User: How does this nanobody sit on its target, an ACB domain-containing protein from Pleosporales?

Target: MPSAKFEEVYKKTREIKTGPSNDDLLNLYAYAKVAQGEDIEKAPKPGMMDFTGKAKRKRWQEVVDANTSQADAEKKYIELGESLIKTHLK

Starting design: EVQLVESGGGLVQPGRSLTLSCAASGFTVKTSIMGWYRQAPGKQRELVAAIYNDDIADIDSVRGRFTISRDNAKNSIYLQMNSLRPEDTALYYCARIVLSVGTKEPKLYWGQGTQVTVSS

A model of the two together, with the target as the first chain:
């Protein structure tokens, strides 16, 4: 379902080792989940002490609650991802 | 360049209070996932409380007694510890938690720690 451009950017962002802010990484995570059509209600809930997992799930829920379509999430992922690749991938 | 400096530990009697401070440099706490961990002698380091934006998590054994907070202007986090018990005796660490892309485990950065001893 996701576009070829999304898949290209998705693969390249995974090569980034360090640098992006936590907010940017949470946004990338959430946009990817929505773009890939994943159902937040079926995802495993993070454990009580898994604070980073809770932060990821919270951002994902926010993107879902904003009624972000898969197409919009792809677009947002590509825009943010290309910016981060330009800044951090060397 | 990244530094975390804990302070405020000490020897206190059971039932008393302490406030731990963690001054950060080299990054901004406002946009960071920050936490307090503790390590008692012979035990593994455990998360005590964490904060990111408006979200807070803490462990059951300290709930209602310890409060994590953040002061963005001072680039610092705090742990208010009330009703201290001997089992709270530990070396307390300030931590910066850095996410990785995708589902990779986060990277943790620690300060030197500040000792809290609760004893009669």
């Amino acid at each position: 379902m996701p576009s070829a451009k999304f898949e290209e950017v998705y693969k390249k962002t995974r090569e980034i080792k360090t640098g992006p802010s936590n907010d940017d990484l949470l946004n990338l995570y959430a946009y990817a989940k929505v773009a890939q059509g994943e159902d937040i209600e079926k995802a495993p809930k993070p454990g009580m002490m898994d604070f980073t997992g809770k932060a990821k799930r919270k951002r994902w829920q926010e993107v879902v609650d904003a009624n972000t379509s898969q197409a919009d999430a792809e677009k947002k992922y590509i825009e943010l991802g290309e910016s981060l690749i330009k800044t951090h991938l060397k | 360049e990244v530094q975390l400096v804990e302070s405020g530990g000490g020897l206190v009697q059971p039932g008393r209070s302490l406030t731990l401070s963690c001054a950060a440099s080299g990054f901004t706490v406002k946009t960071s996932i920050m936490g307090w961990y503790r390590q008692a002698p012979g035990k593994q380091r455990e998360l005590v409380a964490a904060i990111y934006n408006d979200d807070i998590a803490d462990i059951d054994s300290v709930r209602g007694r310890f409060t994590i907070s953040r002061d963005n202007a001072k680039n610092s986090i705090y742990l208010q510890m009330n009703s201290l018990r001997p089992e709270d005796t530990a070396l307390y660490y300030c931590a910066r938690i850095v996410l990785s892309v995708g589902t990779k485990e986060p990277k943790l950065y620690w300060g030197q720690g500040t000792q809290v001893t609760v004893s009669s």

Model: All structures and binding effects here are computed rather than measured, and may be mistaken. Numbering is sequential along each chain, not by antibody convention.

The binder's I33, A50, Y52, D55 and A57 gather around target F51, with D55 also forming a salt bridge to target K58. In CDR3, L99 lies against target N22, L25, L26 and T52, while V101 meets target R14 and L25.

User: What does I51P/L99R/S100T do?

Model: It is predicted to destabilize the complex. No reliable pose emerges, so explanations are tentative: arginine puts a charge where leucine met nonpolar side chains, and proline may distort CDR2.

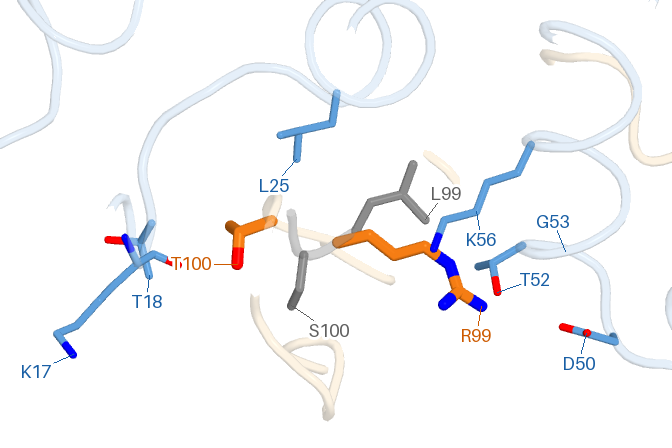
L99R and S100T overlaid on the earlier pose near target L25, T52 and K56, with old side chains gray, new ones orange and target residues blue. These views use one predicted model apiece and draw its polar contacts as dashes; a bond that most other predictions lack is treated as absent in the text.

User: And T31L/Y52F?

Model: The calculation is about neutral, so the starting design stays. Binder position 31 only grazes target N22 either way, and phenylalanine keeps the ring contacts with target L26 and F51.

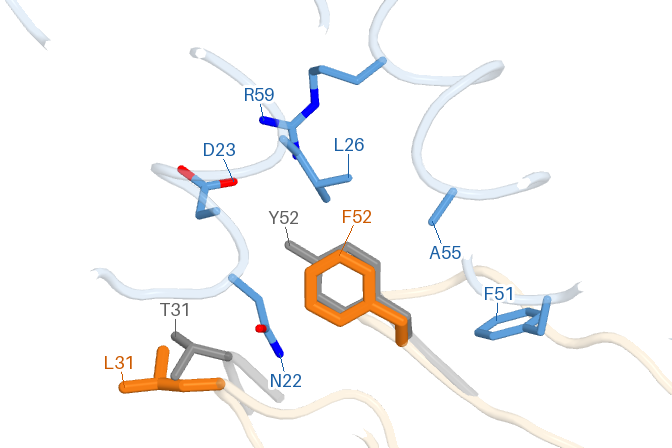
Y52F and T31L near target N22, L26 and F51.

User: What about I33M/V101I?

Model: It is strongly favored by the calculation and becomes the running best. Isoleucine, one carbon larger than valine, retains target R14 and L25 and adds T13, I16 and L28. In CDR1, M33 keeps target F51 but leaves N22. Fuller packing at 101 plausibly explains the gain, though neither mutation is tested alone.

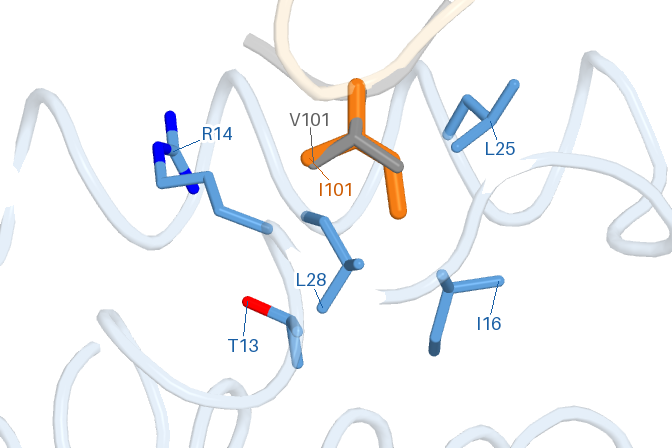
V101I among target T13, R14, I16, L25 and L28.

User: Building on that, I51L/S100N/I101G?

Model: This mutant underperforms in silico. Glycine gives up isoleucine's packing and merely brushes target L25, probably leaving that patch unfilled. Binder positions 51 and 100 remain peripheral.

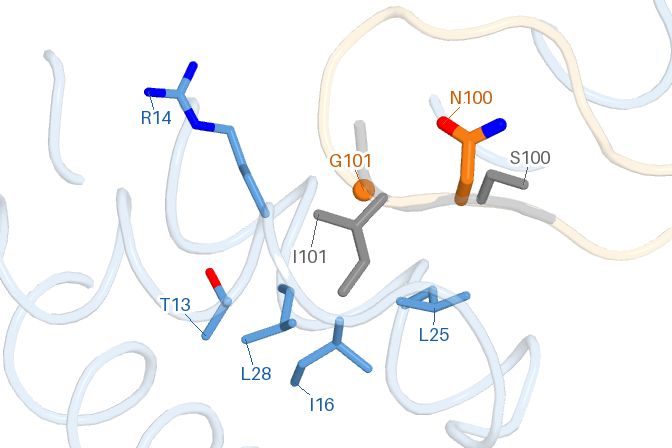
I101G and S100N near target R14, L25 and L28.

User: How does Y52H/L99F/I101W fare?

Model: It is computed to be highly unfavorable, and cannot be placed with confidence. The larger CDR3 rings may crowd the surface around target L25, while histidine offers target L26 and F51 a more polar partner than tyrosine.

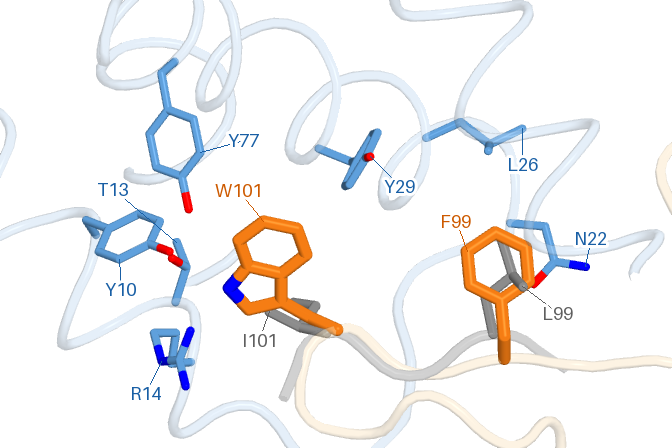
I101W and L99F with target T13, R14, N22 and L26.

User: And Y52F/A57E/I101R?

Model: The calculation disfavors it. Binder E57 gains a salt bridge to target K54, and R101 hydrogen-bonds to target T13 and Y77. However, arginine loses target I16 and L28, and phenylalanine lacks the hydrogen bond that Y52 makes to target D23's backbone in the running best. The new polar contacts apparently fail to compensate.

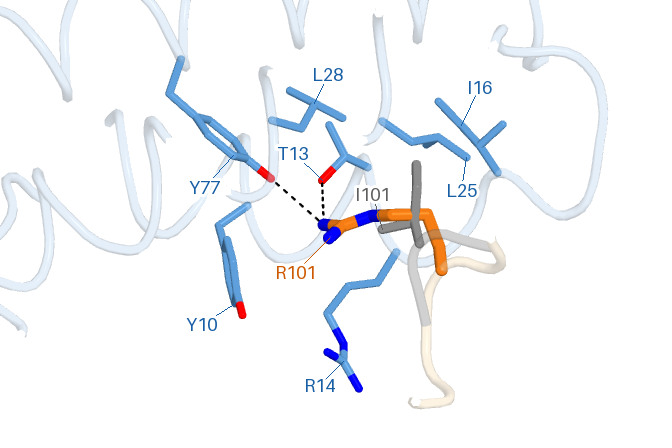
I101R near target T13, I16, L28 and Y77.

User: What happens with Y52F/I97W/S100T?

Model: It is predicted to destabilize the complex. The bond to target D23 disappears again, and binder position 97 exchanges a backbone hydrogen bond to target N22 for contact with target T52. Binder T100 stays marginal. Either lost bond could matter.

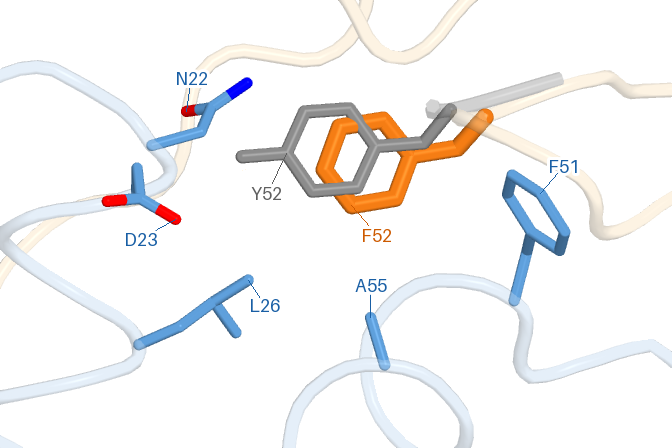
Y52F beside target N22, D23, L26 and F51.

User: What about I51M/I101Y?

Model: The pair is computed to be unfavorable. Tyrosine reaches target Y77 with a hydrogen bond but loses I16, suggesting that a flat ring fits this patch less well than a branched chain. Binder position 51 still hardly participates.

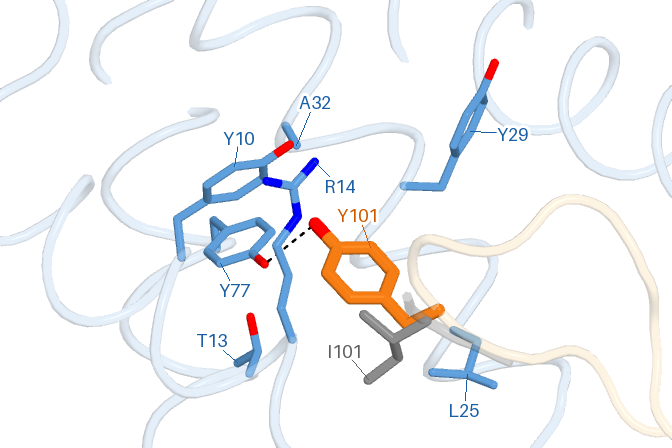
I101Y near target T13, R14, L25 and Y77.

User: And I51V/I59V/L99G?

Model: It underperforms the running best in silico. Glycine removes leucine's packing, and the backbone hydrogen bonds from binder positions 97 and 99 to target N22 vanish, although M33 picks up target N22 and L26. Both valines preserve the earlier contacts, making L99G the likeliest cause.

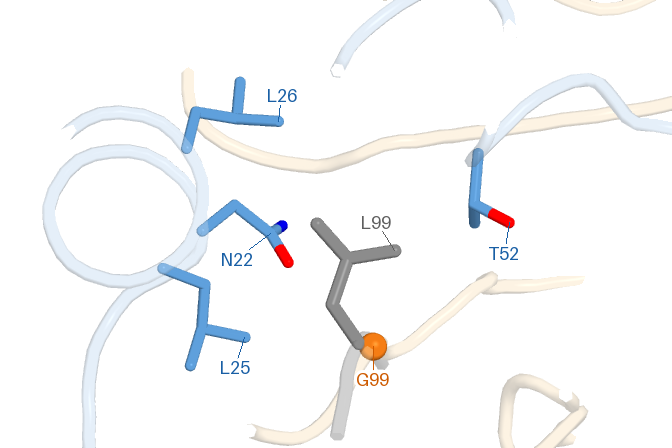
L99G with target N22, L25, L26 and T52.

User: How about M33L/I59V/L99I?

Model: It is predicted to destabilize the complex severely. With no trustworthy pose, contacts cannot explain why such conservative mutations cost so much. Possibly isoleucine, branching nearer the backbone, cannot take leucine's place against target N22 and L26.

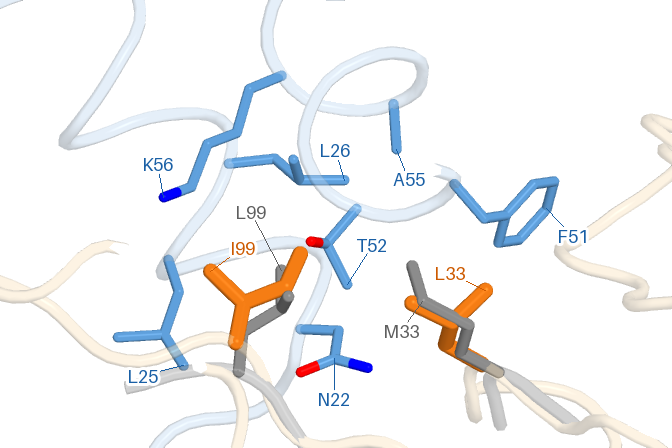
L99I and M33L near target N22, L26 and F51.

User: What does I101M/G102W do?

Model: It is disfavored by the calculation. Methionine keeps only target L28, while tryptophan takes over T13 and R14. Binder S100 and T103 gain backbone hydrogen bonds to target K56, but the rearranged loop seemingly cannot replace isoleucine's packing against target I16 and L25.

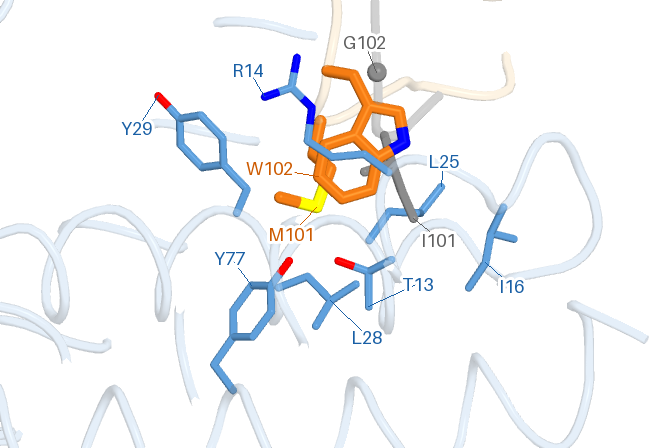
I101M and G102W near target T13, R14 and L28.

User: And I51E/I59D/L99M?

Model: It performs about equally in silico and is not carried forward. Methionine covers the same target residues as leucine, though the backbone bonds from binder positions 97 and 99 to target N22 are lost. Aspartate largely lets go of target M49, and E51 stays peripheral. This suggests nonpolar packing at 99 matters more than those bonds.

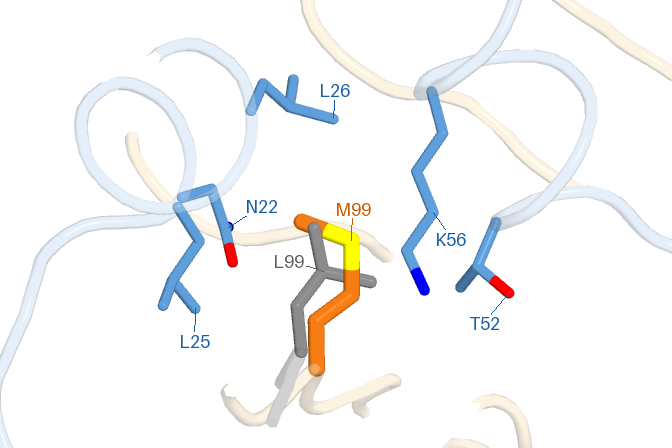
L99M against target N22, L25, L26 and T52.

User: What about A50M/D55L?

Model: This is computed to be unfavorable. Leucine touches target A55 and K58 but cannot form the salt bridge, which passes to binder D54. Target F51 keeps binder position 50 and gains L47, yet loses M33 and Y52, so the bulkier M50 may push those partners away.

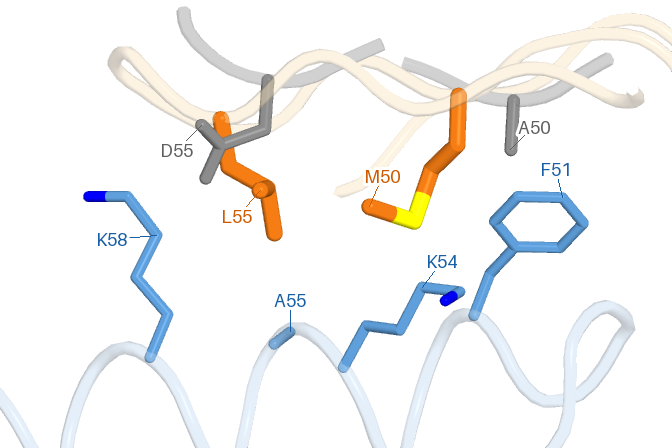
D55L and A50M near target F51, A55 and K58.

User: How does D55N/I56L/I59L compare?

Model: Predicted stability is essentially unchanged, and the running best stays. Asparagine replaces the salt bridge to target K58 with a hydrogen bond and also contacts F51, so a neutral polar partner seems sufficient. The leucines behave like the isoleucines they replace.

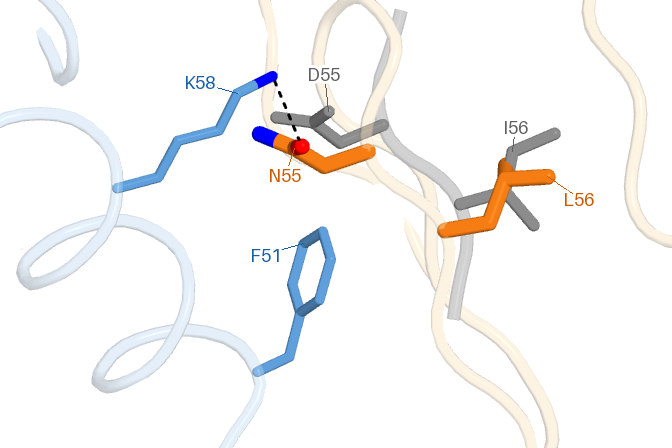
D55N and I56L beside target F51 and K58.

User: And T31I/N53Y/A57L?

Model: This mutant is predicted to stabilize the complex and becomes the running best. In CDR2, alanine reaches only target F51, whereas leucine spans M49, F51 and K54, whose long side chains all offer nonpolar surface. Binder positions 31 and 53 make no consistent contact before or after, so A57L is the probable contributor, though it is not isolated.

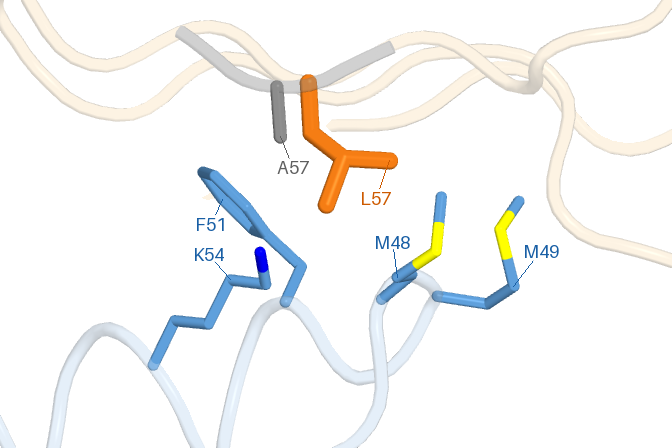
A57L near target M48, M49, F51 and K54.

User: From there, Y52L/I59W?

Model: It is heavily disfavored by the calculation. Leucine loses tyrosine's bond to target D23 and most contact with L26 and F51. Neither W59 nor L57 holds target M49, and binder D55 leaves target F51, suggesting that CDR2 loosens broadly.

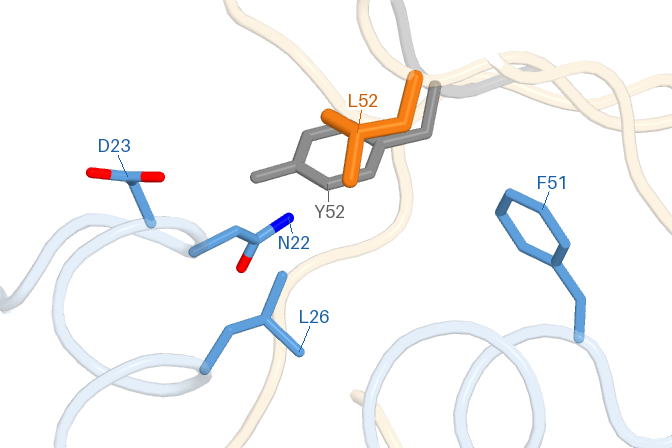
Y52L with target D23, L26 and F51.

User: Which design comes out best overall?

Model: The one carrying T31I/I33M/N53Y/A57L/V101I, which far outperforms the start in silico. Its interface is predicted with moderate confidence.

Final design: EVQLVESGGGLVQPGRSLTLSCAASGFTVKISMMGWYRQAPGKQRELVAAIYYDDILDIDSVRGRFTISRDNAKNSIYLQMNSLRPEDTALYYCARIVLSIGTKEPKLYWGQGTQVTVSS

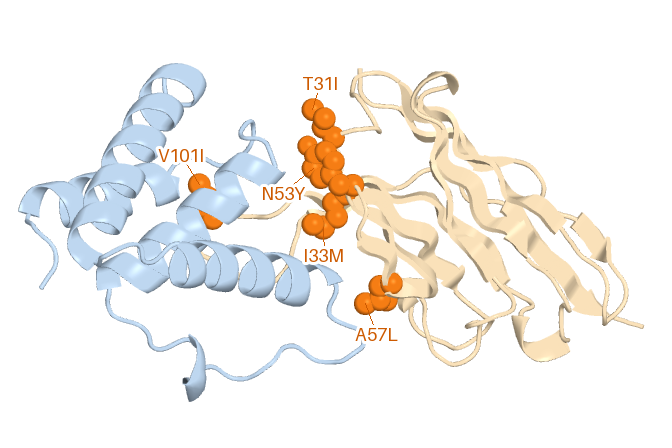
The final complex, with target pale blue, binder pale orange and side chains that differ from the start as orange spheres.

User: What does this target want from a binder?

Model: The predictions favor well-fitted nonpolar side chains on two patches, though mutations come in groups, so individual preferences are inferred. Around target L25, they favor isoleucine at binder position 101 and leucine at 99, where methionine is tolerated. Around target F51 and M49, they favor binder L57 and M33, a small residue at 50, and Y52, whose ring packs while its hydroxyl can reach target D23. Binder position 55 suits aspartate or asparagine facing target K58.

They disfavor mutants with glycine, arginine or aromatic rings at binder positions 99 or 101, isoleucine at 99, methionine at 101, leucine or histidine at 52, or tryptophan at 59. Keeping close nonpolar packing generally fares better than trading it for extra hydrogen bonds or salt bridges.